User: This nanobody covers a surface of the addiction module toxin RelE made of helices, a loop and neighbouring strands. How does it sit there?

Target: MRIYSKSTLIEFWKKNPKSEKQLRAFYSIIKNTEFKNSNEVIALFNTADVVKDGKIIFNICRNDFRLIVKFNYQKHAAFIRFIGTHKEYDKLNIESL

Starting nanobody: EVQLVESGGGLVQPGGSLRLSCAASGFTISDYIISWVRQAPGKGLEWIGRIYDDGTTKYNPSLKSLVTISRDNSKNTLYLQMNSLRAEDTATYYCARGDEDFPIILAIWGQGTTVTVSS

Model: Its CDR3 lies against the target's helical Q22, A25, F26 and I29 and forms backbone hydrogen bonds with target L44 and N46. CDR2 meets target N46 to D49, while the framework covers target N39, I42 and A43. Numbering is sequential along each chain, with no antibody scheme. All structures and effects on binding are computed, not measured.

User: Can I to S at position 104 be regarded as beneficial?

Model: No, it is predicted to be detrimental. In CDR3, I104 rests against target Q22, F26, F45, F58 and I60, and its backbone bonds to N46. The serine variant has no reliable pose, probably because a small polar group cannot fill this largely hydrophobic pocket.

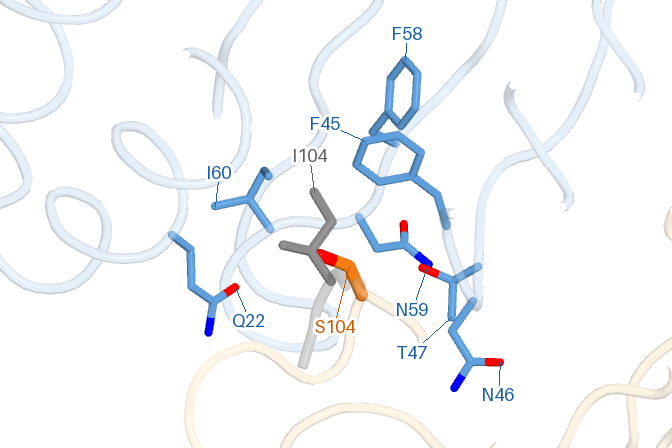
I to S at position 104 near target F45, F58 and I60, with the old side chain gray, the new orange and target residues blue. Each close-up shows one of several predicted models, with close polar atoms joined by dashes; the text goes by what most predictions agree on, which may be fewer bonds.

User: What would you expect from L to V at position 106?

Model: Expect much weaker binding. CDR3's L106 contacts target L44, F45 and N46 and shares a backbone hydrogen bond with L44. Valine may be too short to preserve that fit, though its placement is uncertain.

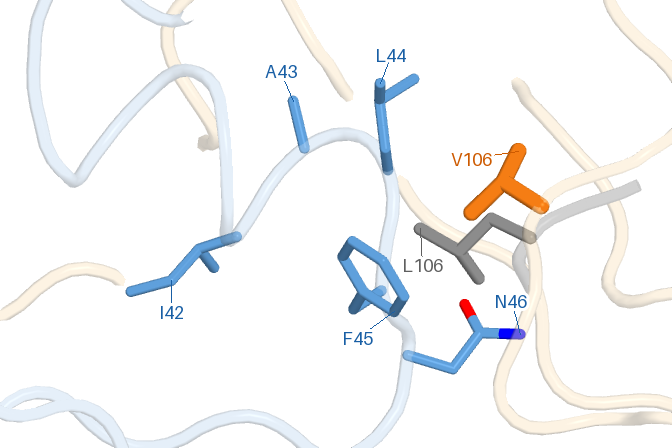
L to V at position 106, beside target L44, F45 and N46.

User: Would I to M at position 33 be preferred over the parent?

Model: No, the parent is predicted to bind far better. I33 in CDR1 only grazes target N46 and T47, and the variant cannot be placed reliably. Such faint contacts do not explain so large a loss.

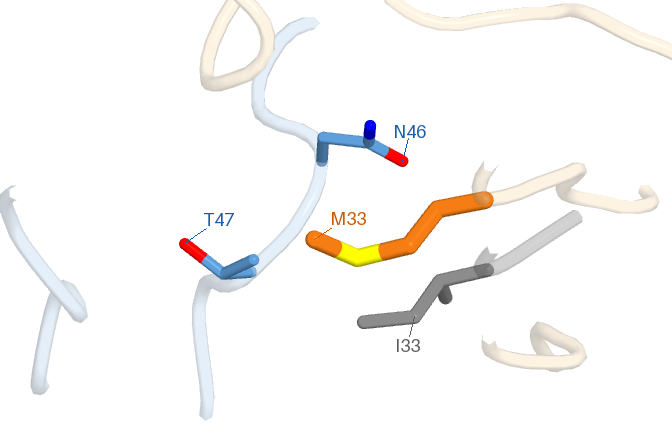
I to M at position 33, beside target N46 and T47.

User: With R to H at position 50, does the binder become less sticky?

Model: Yes, far less sticky in the prediction. CDR2's R50 forms a salt bridge with target D49, lies against T47 and hydrogen bonds to the backbone of N46 and A48. The variant's pose is unresolved, but shorter, mostly neutral histidine probably cannot replace that network.

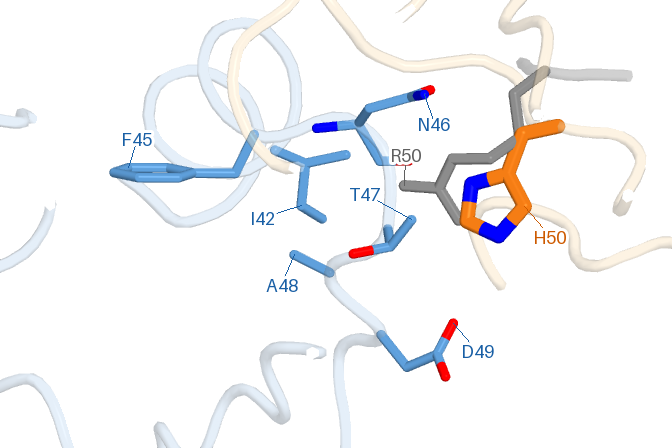
R to H at position 50, facing target N46 through D49.

User: Is L to I at position 106 beneficial?

Model: No, it is predicted to be strongly detrimental. Leucine's fit against target L44, F45 and N46 gives way to an uncertain pose. Isoleucine is the same size but, like valine, branches next to the backbone, suggesting that shape matters here.

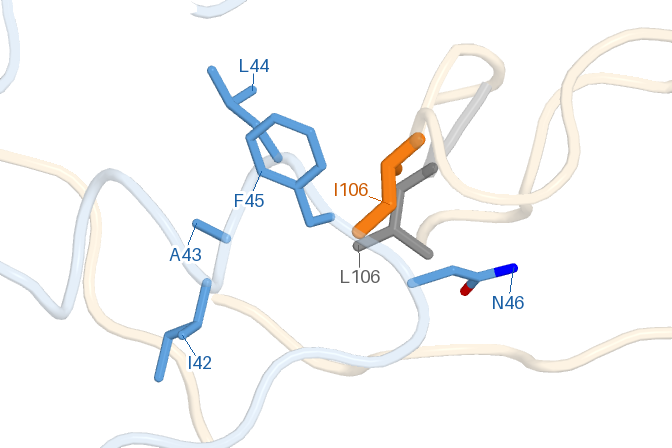
L to I at position 106, beside target L44, F45 and N46.

User: What would you expect from I to H at position 33?

Model: Expect stronger binding, probably, and this variant becomes the parent. Where isoleucine merely brushes the target loop, histidine packs against its T47. A compact polar ring may suit this polar edge better than isoleucine or methionine.

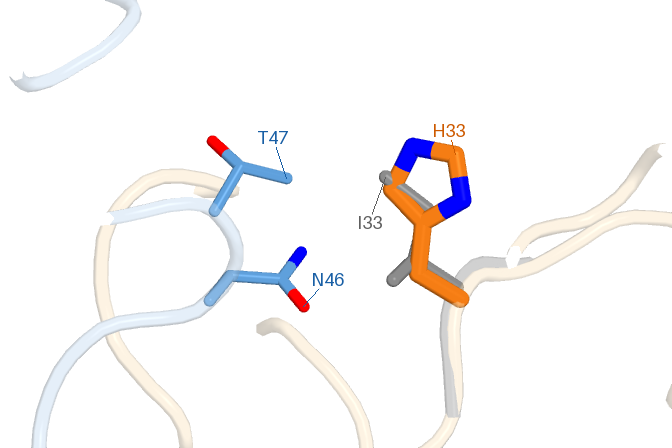
I to H at position 33, beside target N46 and T47.

User: Would G to N at position 98 be preferred over this parent?

Model: No, the parent's predicted binding is far better. G98 in CDR3 scarcely reaches target N46. Asparagine yields no dependable pose, perhaps because the space is too tight for it.

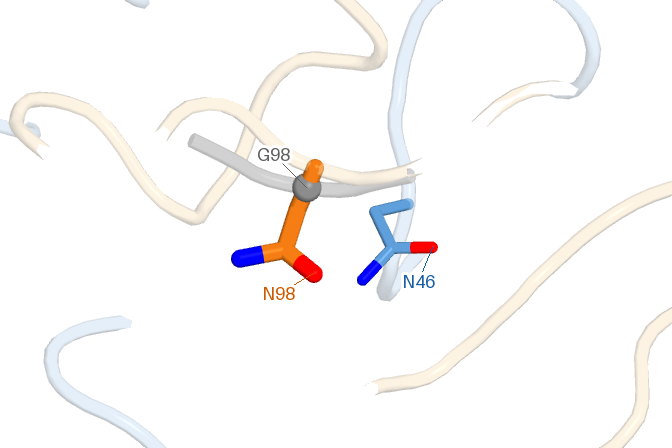
G to N at position 98, next to target N46.

User: Does F to W at position 102 make the binder less sticky?

Model: No, it is modelled as about equally sticky, so the parent keeps F102. Both rings at this CDR3 position lie against target K21 and A25, although tryptophan drops the parent's contact with Q22. The extra ring area apparently adds little on this helix.

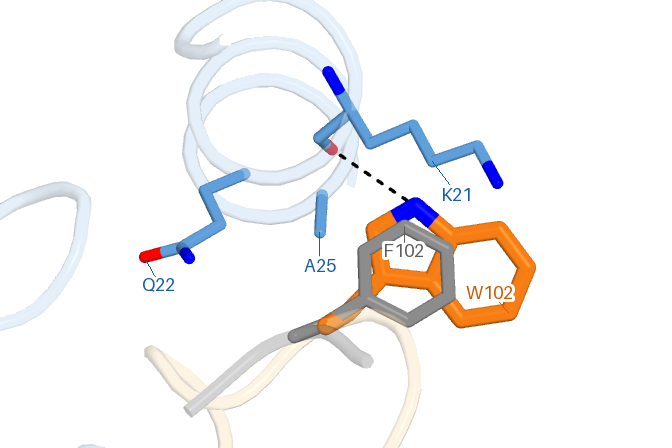
F to W at position 102, by target K21, Q22 and A25.

User: Can L to F at position 106 be considered beneficial?

Model: No, it is computed to be very detrimental. Leucine's contacts with target L44, F45 and N46 have no trustworthy counterpart in the variant. A rigid aromatic ring may be too bulky there.

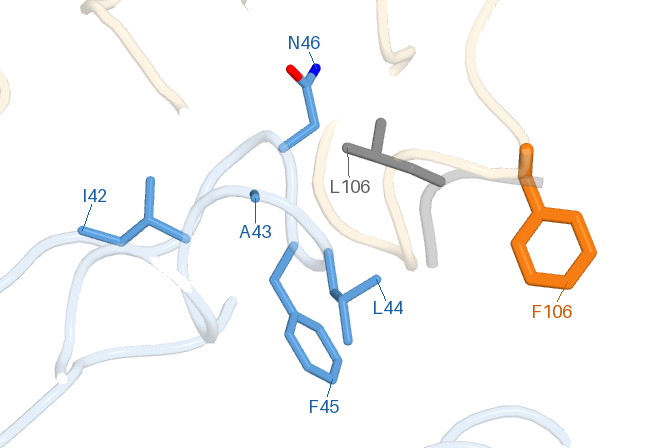
L to F at position 106, beside target L44, F45 and N46.

User: What should I expect from G to A at position 98?

Model: Expect stronger binding, and the edit joins H33 in the parent. Alanine turns glycine's glancing touch on target N46 into packing. Its methyl plausibly fills a small gap, and may also steady the CDR3 backbone.

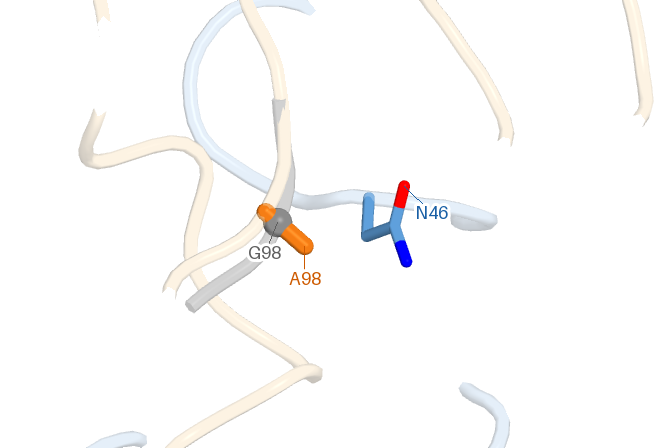
G to A at position 98, next to target N46.

User: Would A to Q at position 98 be preferred?

Model: No, the parent is predicted to bind far better. Glutamine keeps the packing on target N46 and even adds a hydrogen bond to it, so the contacts alone do not explain the loss. Together with asparagine, it suggests a size limit.

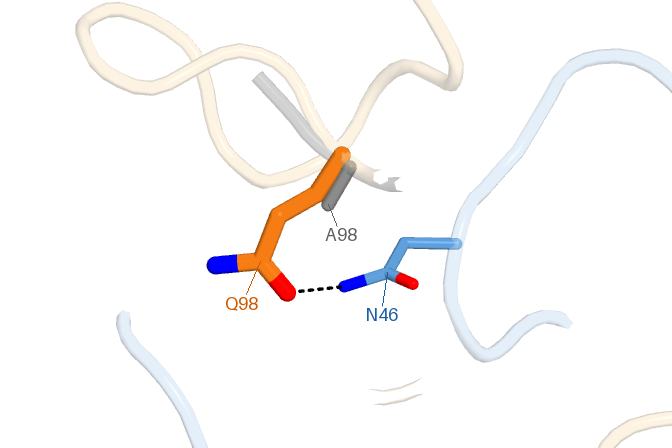
A to Q at position 98, next to target N46.

User: With L to N at position 106, is the binder less sticky?

Model: Yes, it is predicted to be much less sticky, with no convincing pose. Asparagine's polar amide is probably a poor substitute for leucine's hydrophobic surface against target L44 and F45.

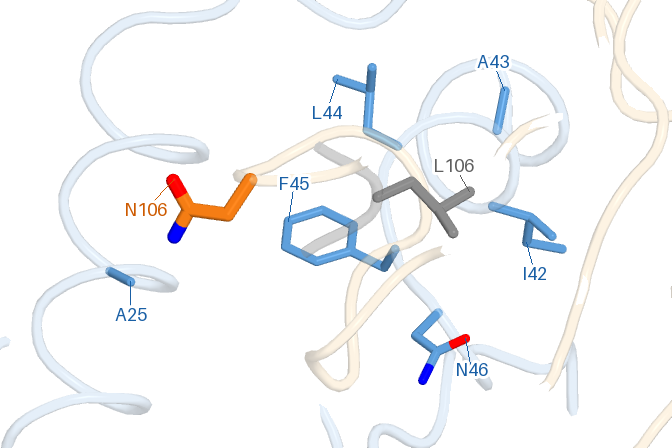
L to N at position 106, overlaid on the parent's pose near target L44, F45 and N46.

User: Is I to N at position 105 beneficial?

Model: No, the predicted effect is severely detrimental. CDR3's I105 covers target A25 and I29, whereas the variant cannot be positioned with confidence. Those nonpolar side chains offer an amide no hydrogen bonds, which likely makes burying it costly.

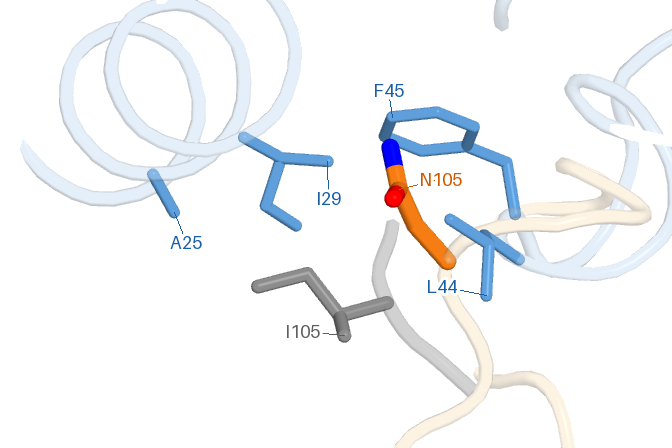
I to N at position 105, overlaid on the parent's pose near target A25 and I29.

User: What would you expect from L to M at position 106?

Model: Expect stronger binding, probably, and the parent now carries M106 too. Methionine retains the backbone bond with target L44 and the packing on L44, F45 and N46. Elsewhere, binder W47 gains contact with target N39, while binder I104 loses target F58. The contacts give no clear cause, but a flexible, unbranched hydrophobic chain may settle in more easily.

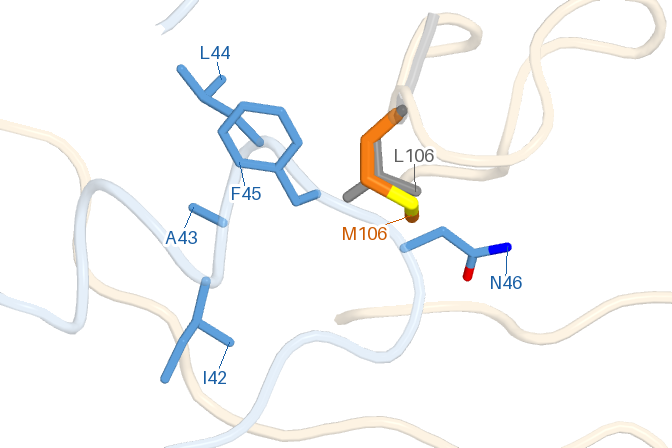
L to M at position 106, beside target L44, F45 and N46.

User: Would H to Y at position 33 be preferred over the parent?

Model: No, the parent's modelled binding is far better. Tyrosine still meets target T47, but binder W47 loses its packing on target N39, as does binder K58 on target D49. The larger ring may nudge the nanobody out of position.

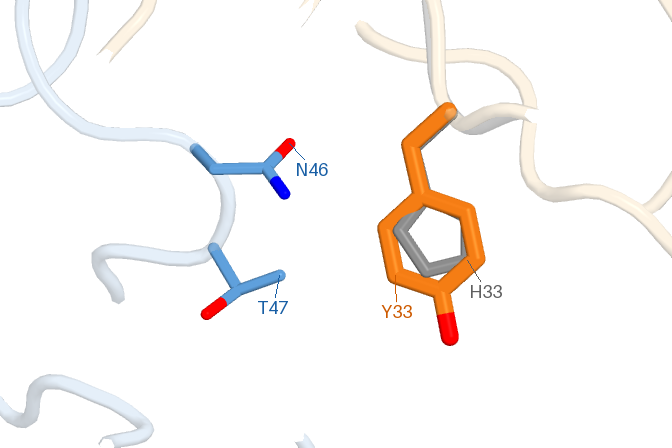
H to Y at position 33, beside target N46 and T47.

User: Does M to F at position 106 leave the binder less sticky?

Model: Yes, far less sticky by prediction. Methionine fits against target L44, F45 and N46, while phenylalanine again gives no reliable pose, consistent with a site that cannot take a rigid ring.

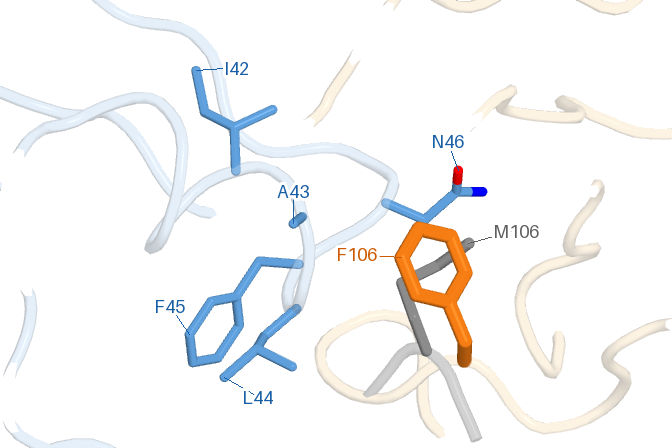
M to F at position 106, beside target L44, F45 and N46.

User: Which design is best overall, and what does this target want from a binder?

Model: The best combines I to H at position 33, G to A at position 98 and L to M at position 106. It is predicted to bind far better than the start, with a confidently modelled interface.

Final nanobody: EVQLVESGGGLVQPGGSLRLSCAASGFTISDYHISWVRQAPGKGLEWIGRIYDDGTTKYNPSLKSLVTISRDNSKNTLYLQMNSLRAEDTATYYCARADEDFPIIMAIWGQGTTVTVSS

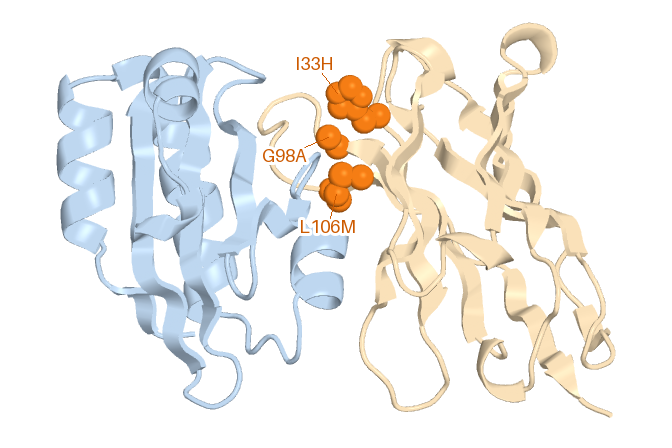
The whole final complex, with the target pale blue, the binder pale orange and side chains that differ from the start as orange spheres.

The predictions favor a hydrophobic CDR3 whose backbone bonds to target L44 and N46. Binder I104 fills the pocket by target F26, F45 and I60, binder I105 covers target A25 and I29, and flexible M106 lies along target L44 to N46. Position 102 accepts either phenylalanine or tryptophan.

Around that core, they favor small alanine at 98 against target N46, compact histidine at 33 against target T47, and long, positive arginine at 50 reaching target D49. Binder K58 and the framework contacts also belong to the interface, though no variant probes them.

They advise against polar replacements at 104 to 106, beta-branched or aromatic residues at 106, amides at 98, methionine or tyrosine at 33, and histidine at 50.